# Substitutions at the interface of a minibinder with FlgN

The surface covered by the binder combined a helical face, where aliphatic side chains lay among charged ones, with an adjoining loop and a separate loop-and-strand segment. It belonged to the flagellar protein FlgN from Pontibacter, and the binder was a helical design of 73 residues. All structures and binding outcomes here were computed by a prediction model, and none was measured experimentally.

Target sequence: MENLVEYLDESLVPLEEKTKTYLDVEHNIRLLEVELLSLQSIRPDFSPDSQDAEQSASAGNLSRKLNDKEKRLAELVEYYKALRQEVINMLPETNRLFELNLGYGPSMVGYFTIDPETHQPLPEPVLRIVH

Starting binder sequence: SKVSEIREVLMEFEKSNPPGAIDFIYEFRRARRRSRSEEEFVRAFRPAVRRLAVAYPDDNHDEFIEELLRILQ

Structure prediction before any mutation:
């Protein structure tokens, strides 16, 4: 039995809530990644001799700022991975889309190991959220 | 440098907010951190781009994916 229609009801609320949190964390990661890309463009791309970078007070402050933001990003990425797995575990089946209400009208979520059009295996399974 | 060119492409990619942008930028940062040279960076990042292009087969990505791969030759 296709579960698409039956799972548009209250039984999908935990999945909807988890998916919303997952997307919120994704958004925060994206903001931080863009910020880090911008900050890192100030430094040399490959610094085999870090002595020159460490001898500048400005470089030391930038390095600390980058390290702090990298730590926050790593924490968000770990949380994101955990949320992703929870969403995957809440899906009734793989290789199918399920309709969810994410606050913008219906959205579709599914976890795929096979390309549904070509029937070819994907190199890596992918969680897809479609609006 | 190739790193700088890739960074510019990824920043433009992020503006259009496509699915998978996080993963492309994450793999870029991972490859950059783990590499001591441009050659090591290219060797690490090129396979990641190819893998992600298959995982996110969105027609809107084709131009950016082609540009990334061109730089990574």

Each step introduced substitutions into the incumbent, the best binder up to that point, and was compared with it.

## The helical face and the loop-and-strand segment

Step 1, p.Glu14Leu/p.Ala55Leu, was predicted to boost binding and became the incumbent. In binder helix 1, Leu14 gave up the glutamate's salt bridge and backbone hydrogen bond to target Arg30 but still rested against Arg30 and Val34. In helix 3, Ala55 had only grazed target Val126, whereas Leu55 lay against Pro123 and Glu124 and hydrogen-bonded through its backbone to Arg128. Added nonpolar contact was a plausible cause, although neither substitution was isolated.

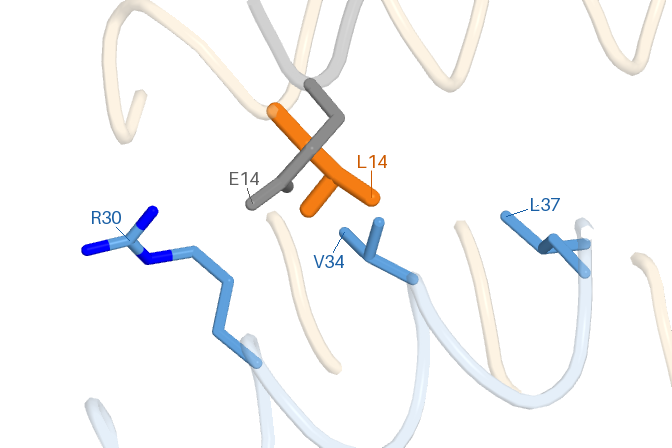
The p.Glu14Leu substitution is shown with target Arg30, Val34 and Leu37, with the old side chain gray, the new one orange and target residues blue, as in all close-ups. Each close-up shows one of several predicted models, with close polar atoms joined by dashes; the text goes by what most predictions agree on, which may be fewer bonds.

In step 2, p.Arg29Lys/p.Val54Pro came out about level in the prediction and was not retained. Arg29, in binder helix 2, had touched target Leu36, formed a salt bridge with Glu33 and hydrogen-bonded to Gln40. Lysine kept the positive charge and paired with Glu33 and Glu70. Pro54, like the valine before it, met target Pro123, so both replacements appeared to do comparable work.

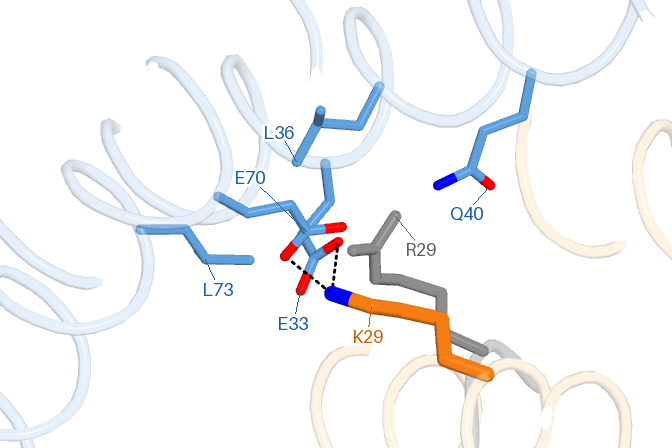
The p.Arg29Lys substitution is shown with target Glu33, Leu36, Gln40, Glu70 and Leu73.

Step 3, p.Arg7Phe/p.Arg29Tyr, gave a poorer predicted binder and was discarded. Arg7, in binder helix 1, had lain along target Leu37 and Ser41 and formed a salt bridge with Asp45; phenylalanine kept only the Leu37 contact. Tyr29 lost the salt bridge to target Glu33 but touched Leu36 and Gln40 and hydrogen-bonded to Glu70. The aromatic rings may have compensated poorly for the lost charges.

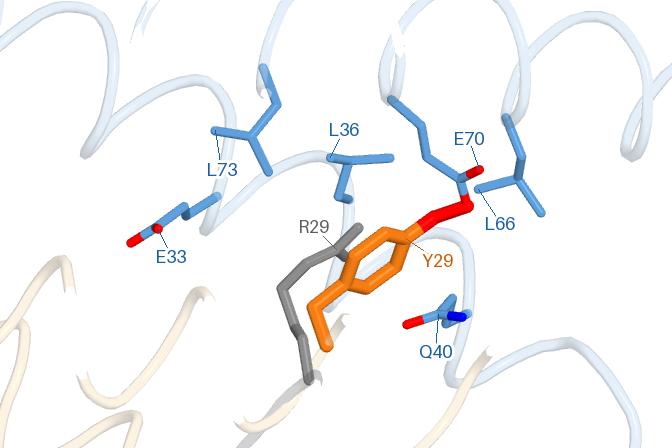
The p.Arg29Tyr substitution is shown with target Glu33, Leu36, Gln40, Leu66, Glu70 and Leu73.

Predicted affinity was lower after step 4, p.Ile22Gly/p.Leu55Ile, and the incumbent stood. Ile22, in binder helix 2, had nestled against target Glu26, Ile29 and Tyr80, which glycine had no side chain to reach. Ile55 touched target Pro123 and Val126 but lacked the backbone hydrogen bond to Arg128. Either loss could have contributed.

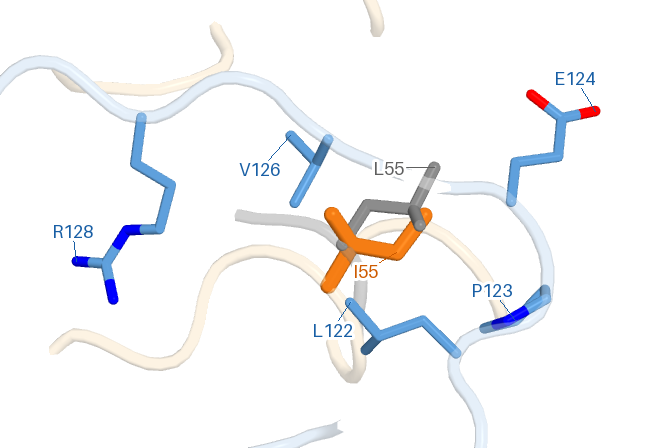
The p.Leu55Ile substitution is shown with target Leu122, Pro123, Glu124, Val126 and Arg128.

Step 5, p.Leu55Ile alone, was inferior by the score and was also set aside. Isoleucine met target Glu124 and Val126, but the bond to Arg128 was again absent, as was the contact of binder Pro57 with that arginine. Because leucine and isoleucine are isomers, shape was the likely cause: branching next to the backbone may have kept this segment from settling against the target strand.

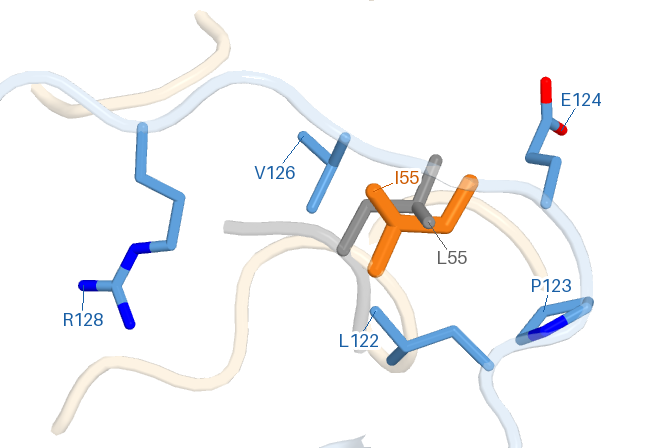
The p.Leu55Ile substitution, made alone, is shown with target Leu122, Pro123, Glu124, Val126 and Arg128.

## The surroundings of target Arg84, Pro123 and Val34

In step 6, p.Asp23Glu came out ahead in the prediction and was carried forward. Asp23, in binder helix 2, had made no stable contact with the target, while Glu23 formed a salt bridge with target Arg84. The extra methylene presumably brought the same charge within reach. The gain came even though binder Arg29 lost its bonds to target Glu33 and Gln40.

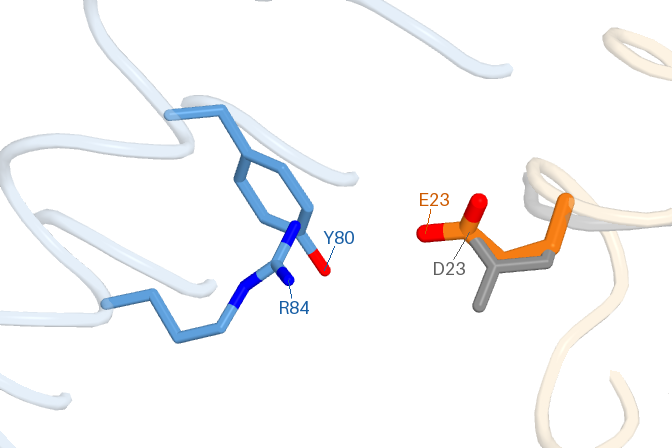
The p.Asp23Glu substitution is shown with target Tyr80 and Arg84.

Step 7, p.Val54Ala/p.Leu55Val, was predicted to diminish binding greatly and was rejected. Both smaller residues still touched target Pro123, and Val55 also met Glu124 and Val126. However, neither the backbone of residue 55 nor binder Pro57 engaged target Arg128 any longer. This resembled the effect of isoleucine, which shares valine's branching, although Ala54 may have added to the decline.

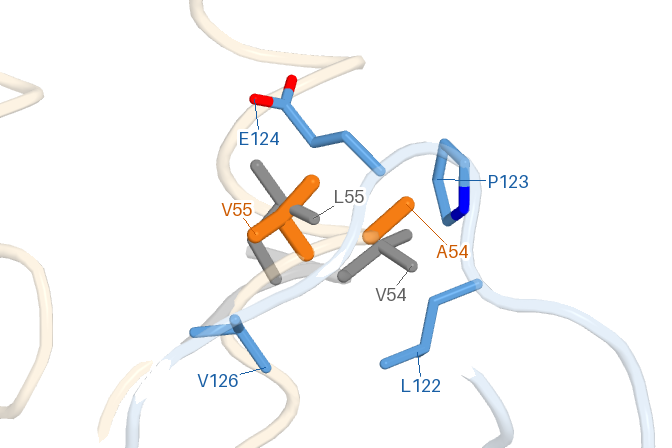
The p.Leu55Val/p.Val54Ala substitutions are shown with target Leu122, Pro123, Glu124 and Val126.

With p.Leu14Phe, step 8 came out behind in the prediction, so leucine stayed. Phe14 kept the contacts with target Arg30 and Val34 and added a backbone hydrogen bond to Arg30. These contacts did not account for the result, though a rigid ring may have fitted the helical surface less comfortably.

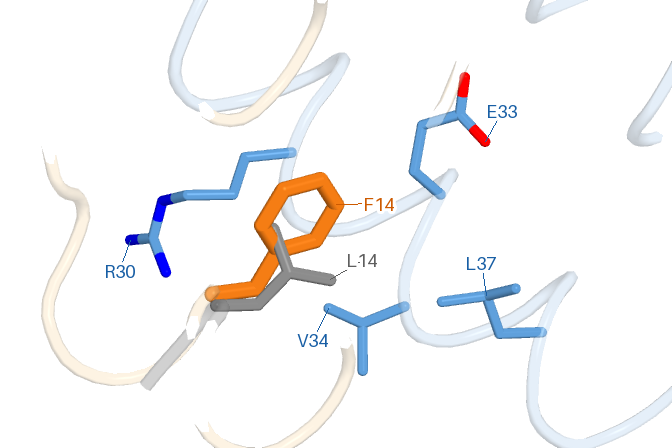
The p.Leu14Phe substitution is shown with target Arg30, Glu33, Val34 and Leu37.

Step 9, p.Arg51Glu/p.Leu55Phe, was far inferior by the score and was dropped. The model could not place this binder reliably, so its contacts could not be read. Arg51, in binder helix 3, had formed a salt bridge with target Glu124, and a glutamate there would be expected to repel it. A bulky Phe55 might also have disturbed leucine's fit beside target Pro123.

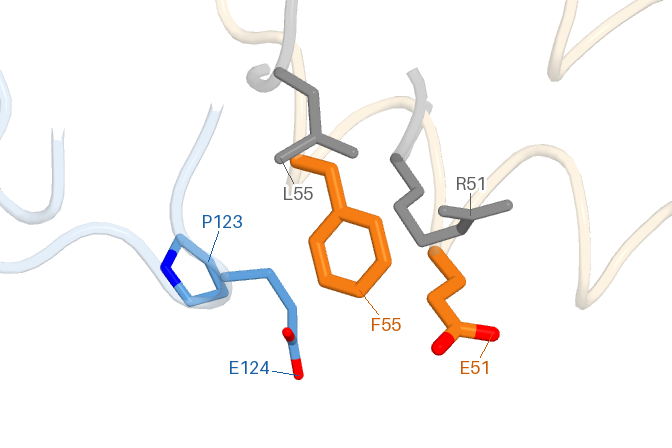
The p.Leu55Phe/p.Arg51Glu substitutions are shown with target Pro123 and Glu124.

## The surroundings of target Leu37, Gln40 and Arg128

Step 10, p.Tyr26Glu/p.Arg29Gln, yielded a better predicted binder, which became the incumbent. Binder Gln29 hydrogen-bonded to target Gln40, replacing the salt bridge that arginine had most recently made with Glu70. Binder Tyr26 had only brushed target Glu33, and the new glutamate put a like charge near it. Binder Arg7 and Leu14 gained contacts with target Gln40 and Glu33, respectively, while Ser1 and Arg32 lost bonds to target Asp45. This mixed picture did not readily explain the improvement.

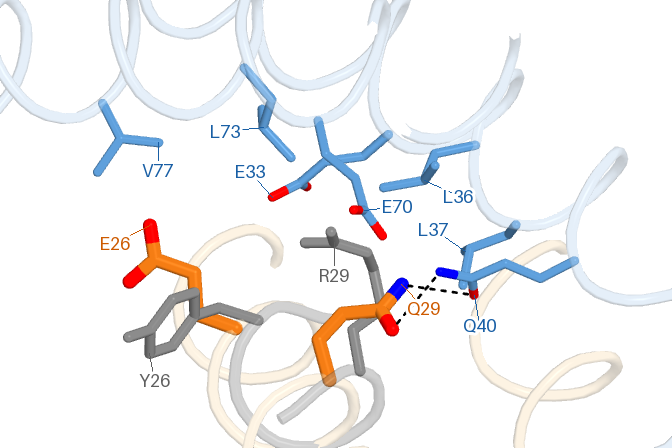
The p.Arg29Gln/p.Tyr26Glu substitutions are shown with target Glu33, Leu36, Leu37, Gln40, Glu70, Leu73 and Val77.

Predicted affinity was much lower in step 11, p.Arg7Asn/p.Phe28Trp, which was not kept. Asn7 touched target Leu37 and hydrogen-bonded to its backbone, but lost arginine's reach to Gln40, Ser41 and Asp45. In helix 2, Trp28 kept phenylalanine's contact with target Leu37 and extended to Gln40, while binder Gln29 lost its hydrogen bond there. The missing salt bridge, crowding by tryptophan, or both could have been responsible.

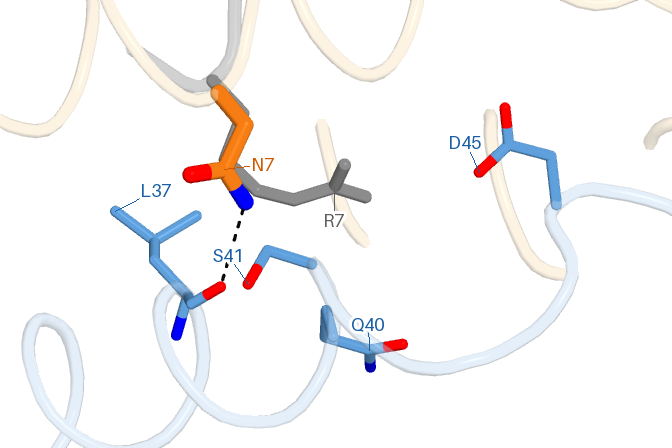
The p.Arg7Asn substitution is shown with target Leu37, Gln40, Ser41 and Asp45.

Step 12, p.Arg36Lys/p.Pro57Asp, left predicted affinity essentially unchanged, and the incumbent remained. Both positions lay in binder loops. Residue 36 only skimmed target Phe46 in either form. Asp57 gave up proline's contact with target Arg128 and approached the acidic Asp115 and Glu117. The lack of a clear penalty suggested that the proline contact was dispensable.

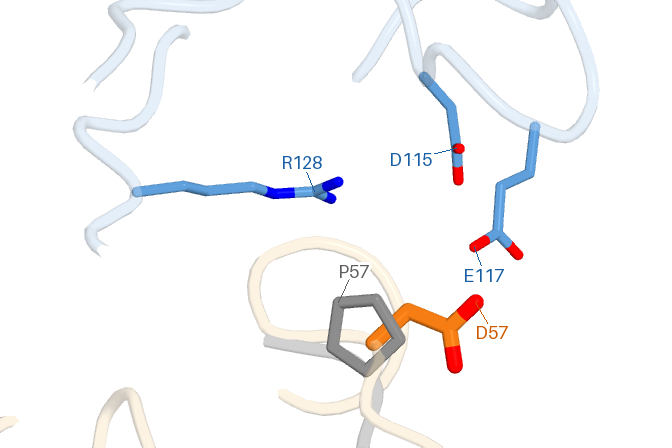
The p.Pro57Asp substitution is shown with target Asp115, Glu117 and Arg128.

In step 13, p.Gln29Trp/p.Ser37Thr was predicted to diminish binding and was discarded. Trp29 exchanged the hydrogen bond to target Gln40 for one to Glu33 and spread over Leu36, Leu37 and Gln40. Binder loop residue 37 stayed at the fringe of target Phe46. As with tyrosine at position 29, broader contact came without a predicted benefit, although neither aromatic residue was tested alone.

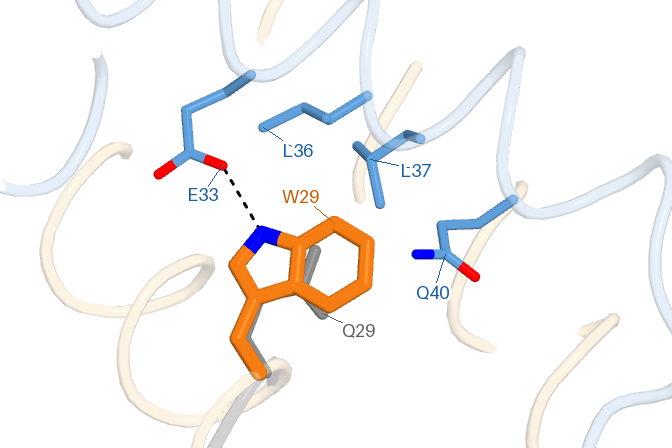
The p.Gln29Trp substitution is shown with target Glu33, Leu36, Leu37 and Gln40.

## The hydrophobic patches and their margins

Step 14, p.Ile22Val/p.Arg36Ser, was superior by the score and was adopted. Val22 retained the contacts with target Ile29 and Tyr80 and shed the one with target Glu26. Ser36 was as peripheral to target Phe46 as arginine had been. Valine may have fitted the hydrophobic patch more neatly, but removal of the loop charge could also have mattered.

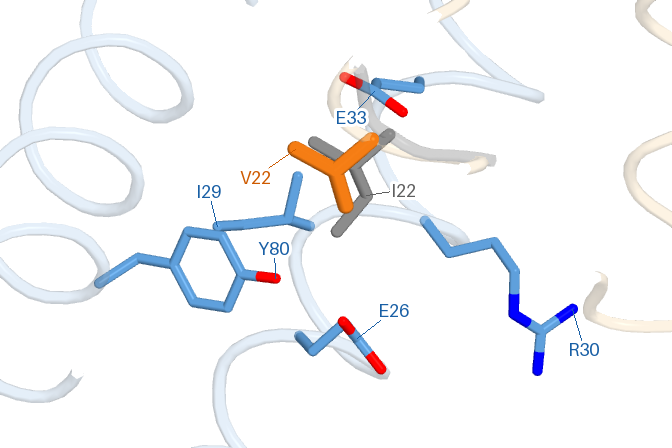
The p.Ile22Val substitution is shown with target Glu26, Ile29, Arg30, Glu33 and Tyr80.

In step 15, p.Ser4Arg/p.Met11Ala was predicted to boost binding and took over as the incumbent. Both substitutions lay in binder helix 1. Arg4, like serine, had little contact with target Asp45. Met11 had rested on target Leu37, whereas alanine scarcely reached it or Val34. Meanwhile, binder Leu10 met target Leu37, Lys15 met Val34 and Ser1 regained its bond to Asp45, although some contacts elsewhere lapsed. The smaller residue may have let the helix settle closer, and Arg4 may have added a longer-range attraction.

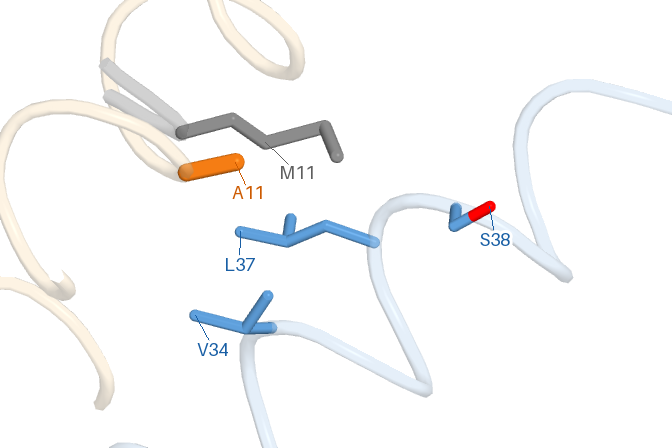
The p.Met11Ala substitution is shown with target Val34, Leu37 and Ser38.

Step 16, p.Ala11Thr/p.Leu55Ala, came out far behind in the prediction and was rejected. Ala55 lost leucine's contacts with target Pro123 and Glu124 and the backbone bond to Arg128, leaving a glancing contact with Val126. Thr11 hardly met target Leu37, and the recently gained contacts of binder Ser1, Leu10 and Lys15 disappeared. Both parts of the interface thus seemed to suffer.

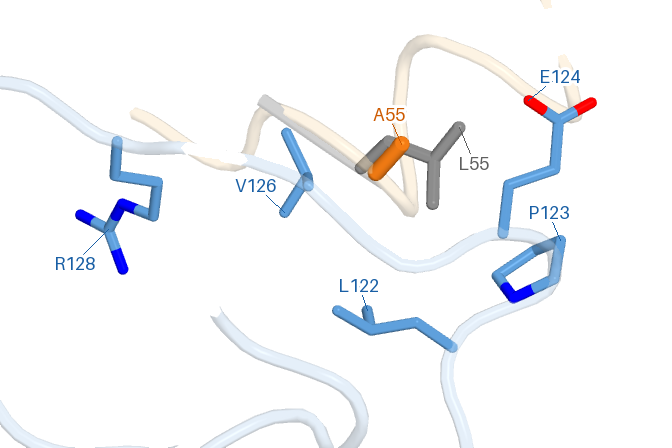
The p.Leu55Ala substitution is shown with target Leu122, Pro123, Glu124, Val126 and Arg128.

Step 17, p.Arg7Ala/p.Val22Ile, produced a much poorer predicted binder and was not retained. Ala7 lost the salt bridge to target Asp45 and nearly all of arginine's other contact. Binder Arg4 paired with Asp45 instead and bonded to the target backbone at Ser41 and Arg43, apparently without making up the deficit. Ile22 kept target Ile29 but lay against Glu26 and Arg30 in place of Val77 and Tyr80. The two effects could not be separated.

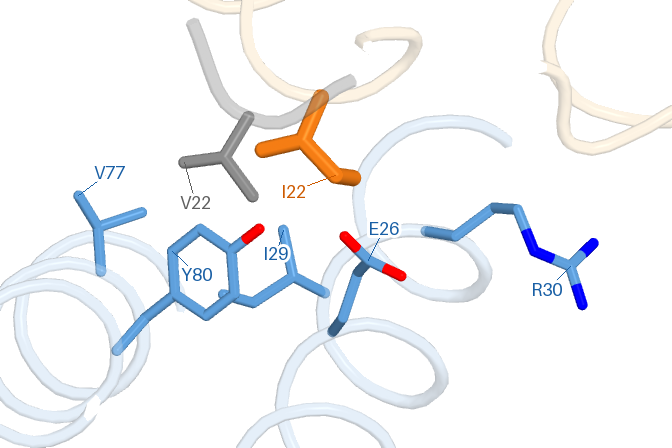
The p.Val22Ile substitution is shown with target Glu26, Ile29, Arg30, Val77 and Tyr80.

## The interface as a whole

The best design was that of step 15, which carried p.Ser4Arg/p.Met11Ala/p.Glu14Leu/p.Ile22Val/p.Asp23Glu/p.Tyr26Glu/p.Arg29Gln/p.Arg36Ser/p.Ala55Leu. It was a far better predicted binder than the starting design, and its interface was modelled with confidence. In this complex, binder Glu26 touched target Val77 and formed a salt bridge with Lys81, offering a possible explanation for step 10, and binder Gln29 hydrogen-bonded to target Glu33.

Final binder sequence: SKVREIREVLAEFLKSNPPGAVEFIEEFQRARRRSSSEEEFVRAFRPAVRRLAVLYPDDNHDEFIEELLRILQ

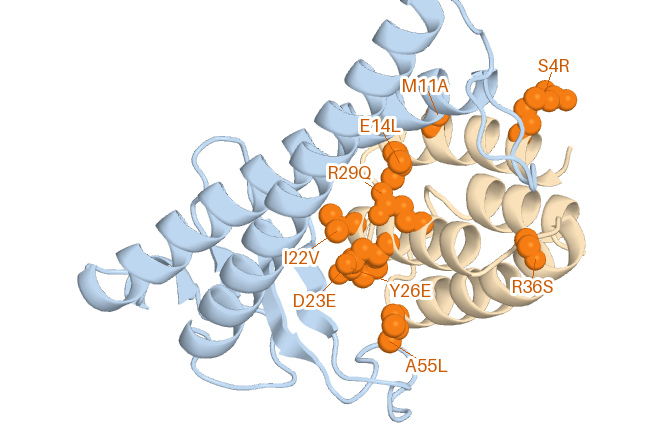
The whole final complex is shown with the target pale blue, the binder pale orange and side chains that differ from the start as orange spheres.

On the helical face, the predictions favored modest aliphatic side chains: binder Leu14 against target Val34, Val22 against Ile29, Val77 and Tyr80, and a small Ala11 beside the contact of Leu10 with target Leu37. Around these they favored charges long enough to reach a partner, with binder Arg7 facing target Asp45, Glu23 facing Arg84 and Glu26 facing Lys81, along with a polar Gln29. At the loop-and-strand segment they favored binder Leu55, lying on target Pro123 and Glu124 with its backbone bonded to Arg128, supported by Arg51 opposite Glu124.

The predictions disfavored isoleucine at binder position 55 and phenylalanine at 14, each tested alone. Paired substitutions gave less direct grounds for avoiding any other replacement tried for Leu55, the loss of Arg7, an acidic residue at 51, glycine at 22, and larger aromatic side chains at 28 and 29.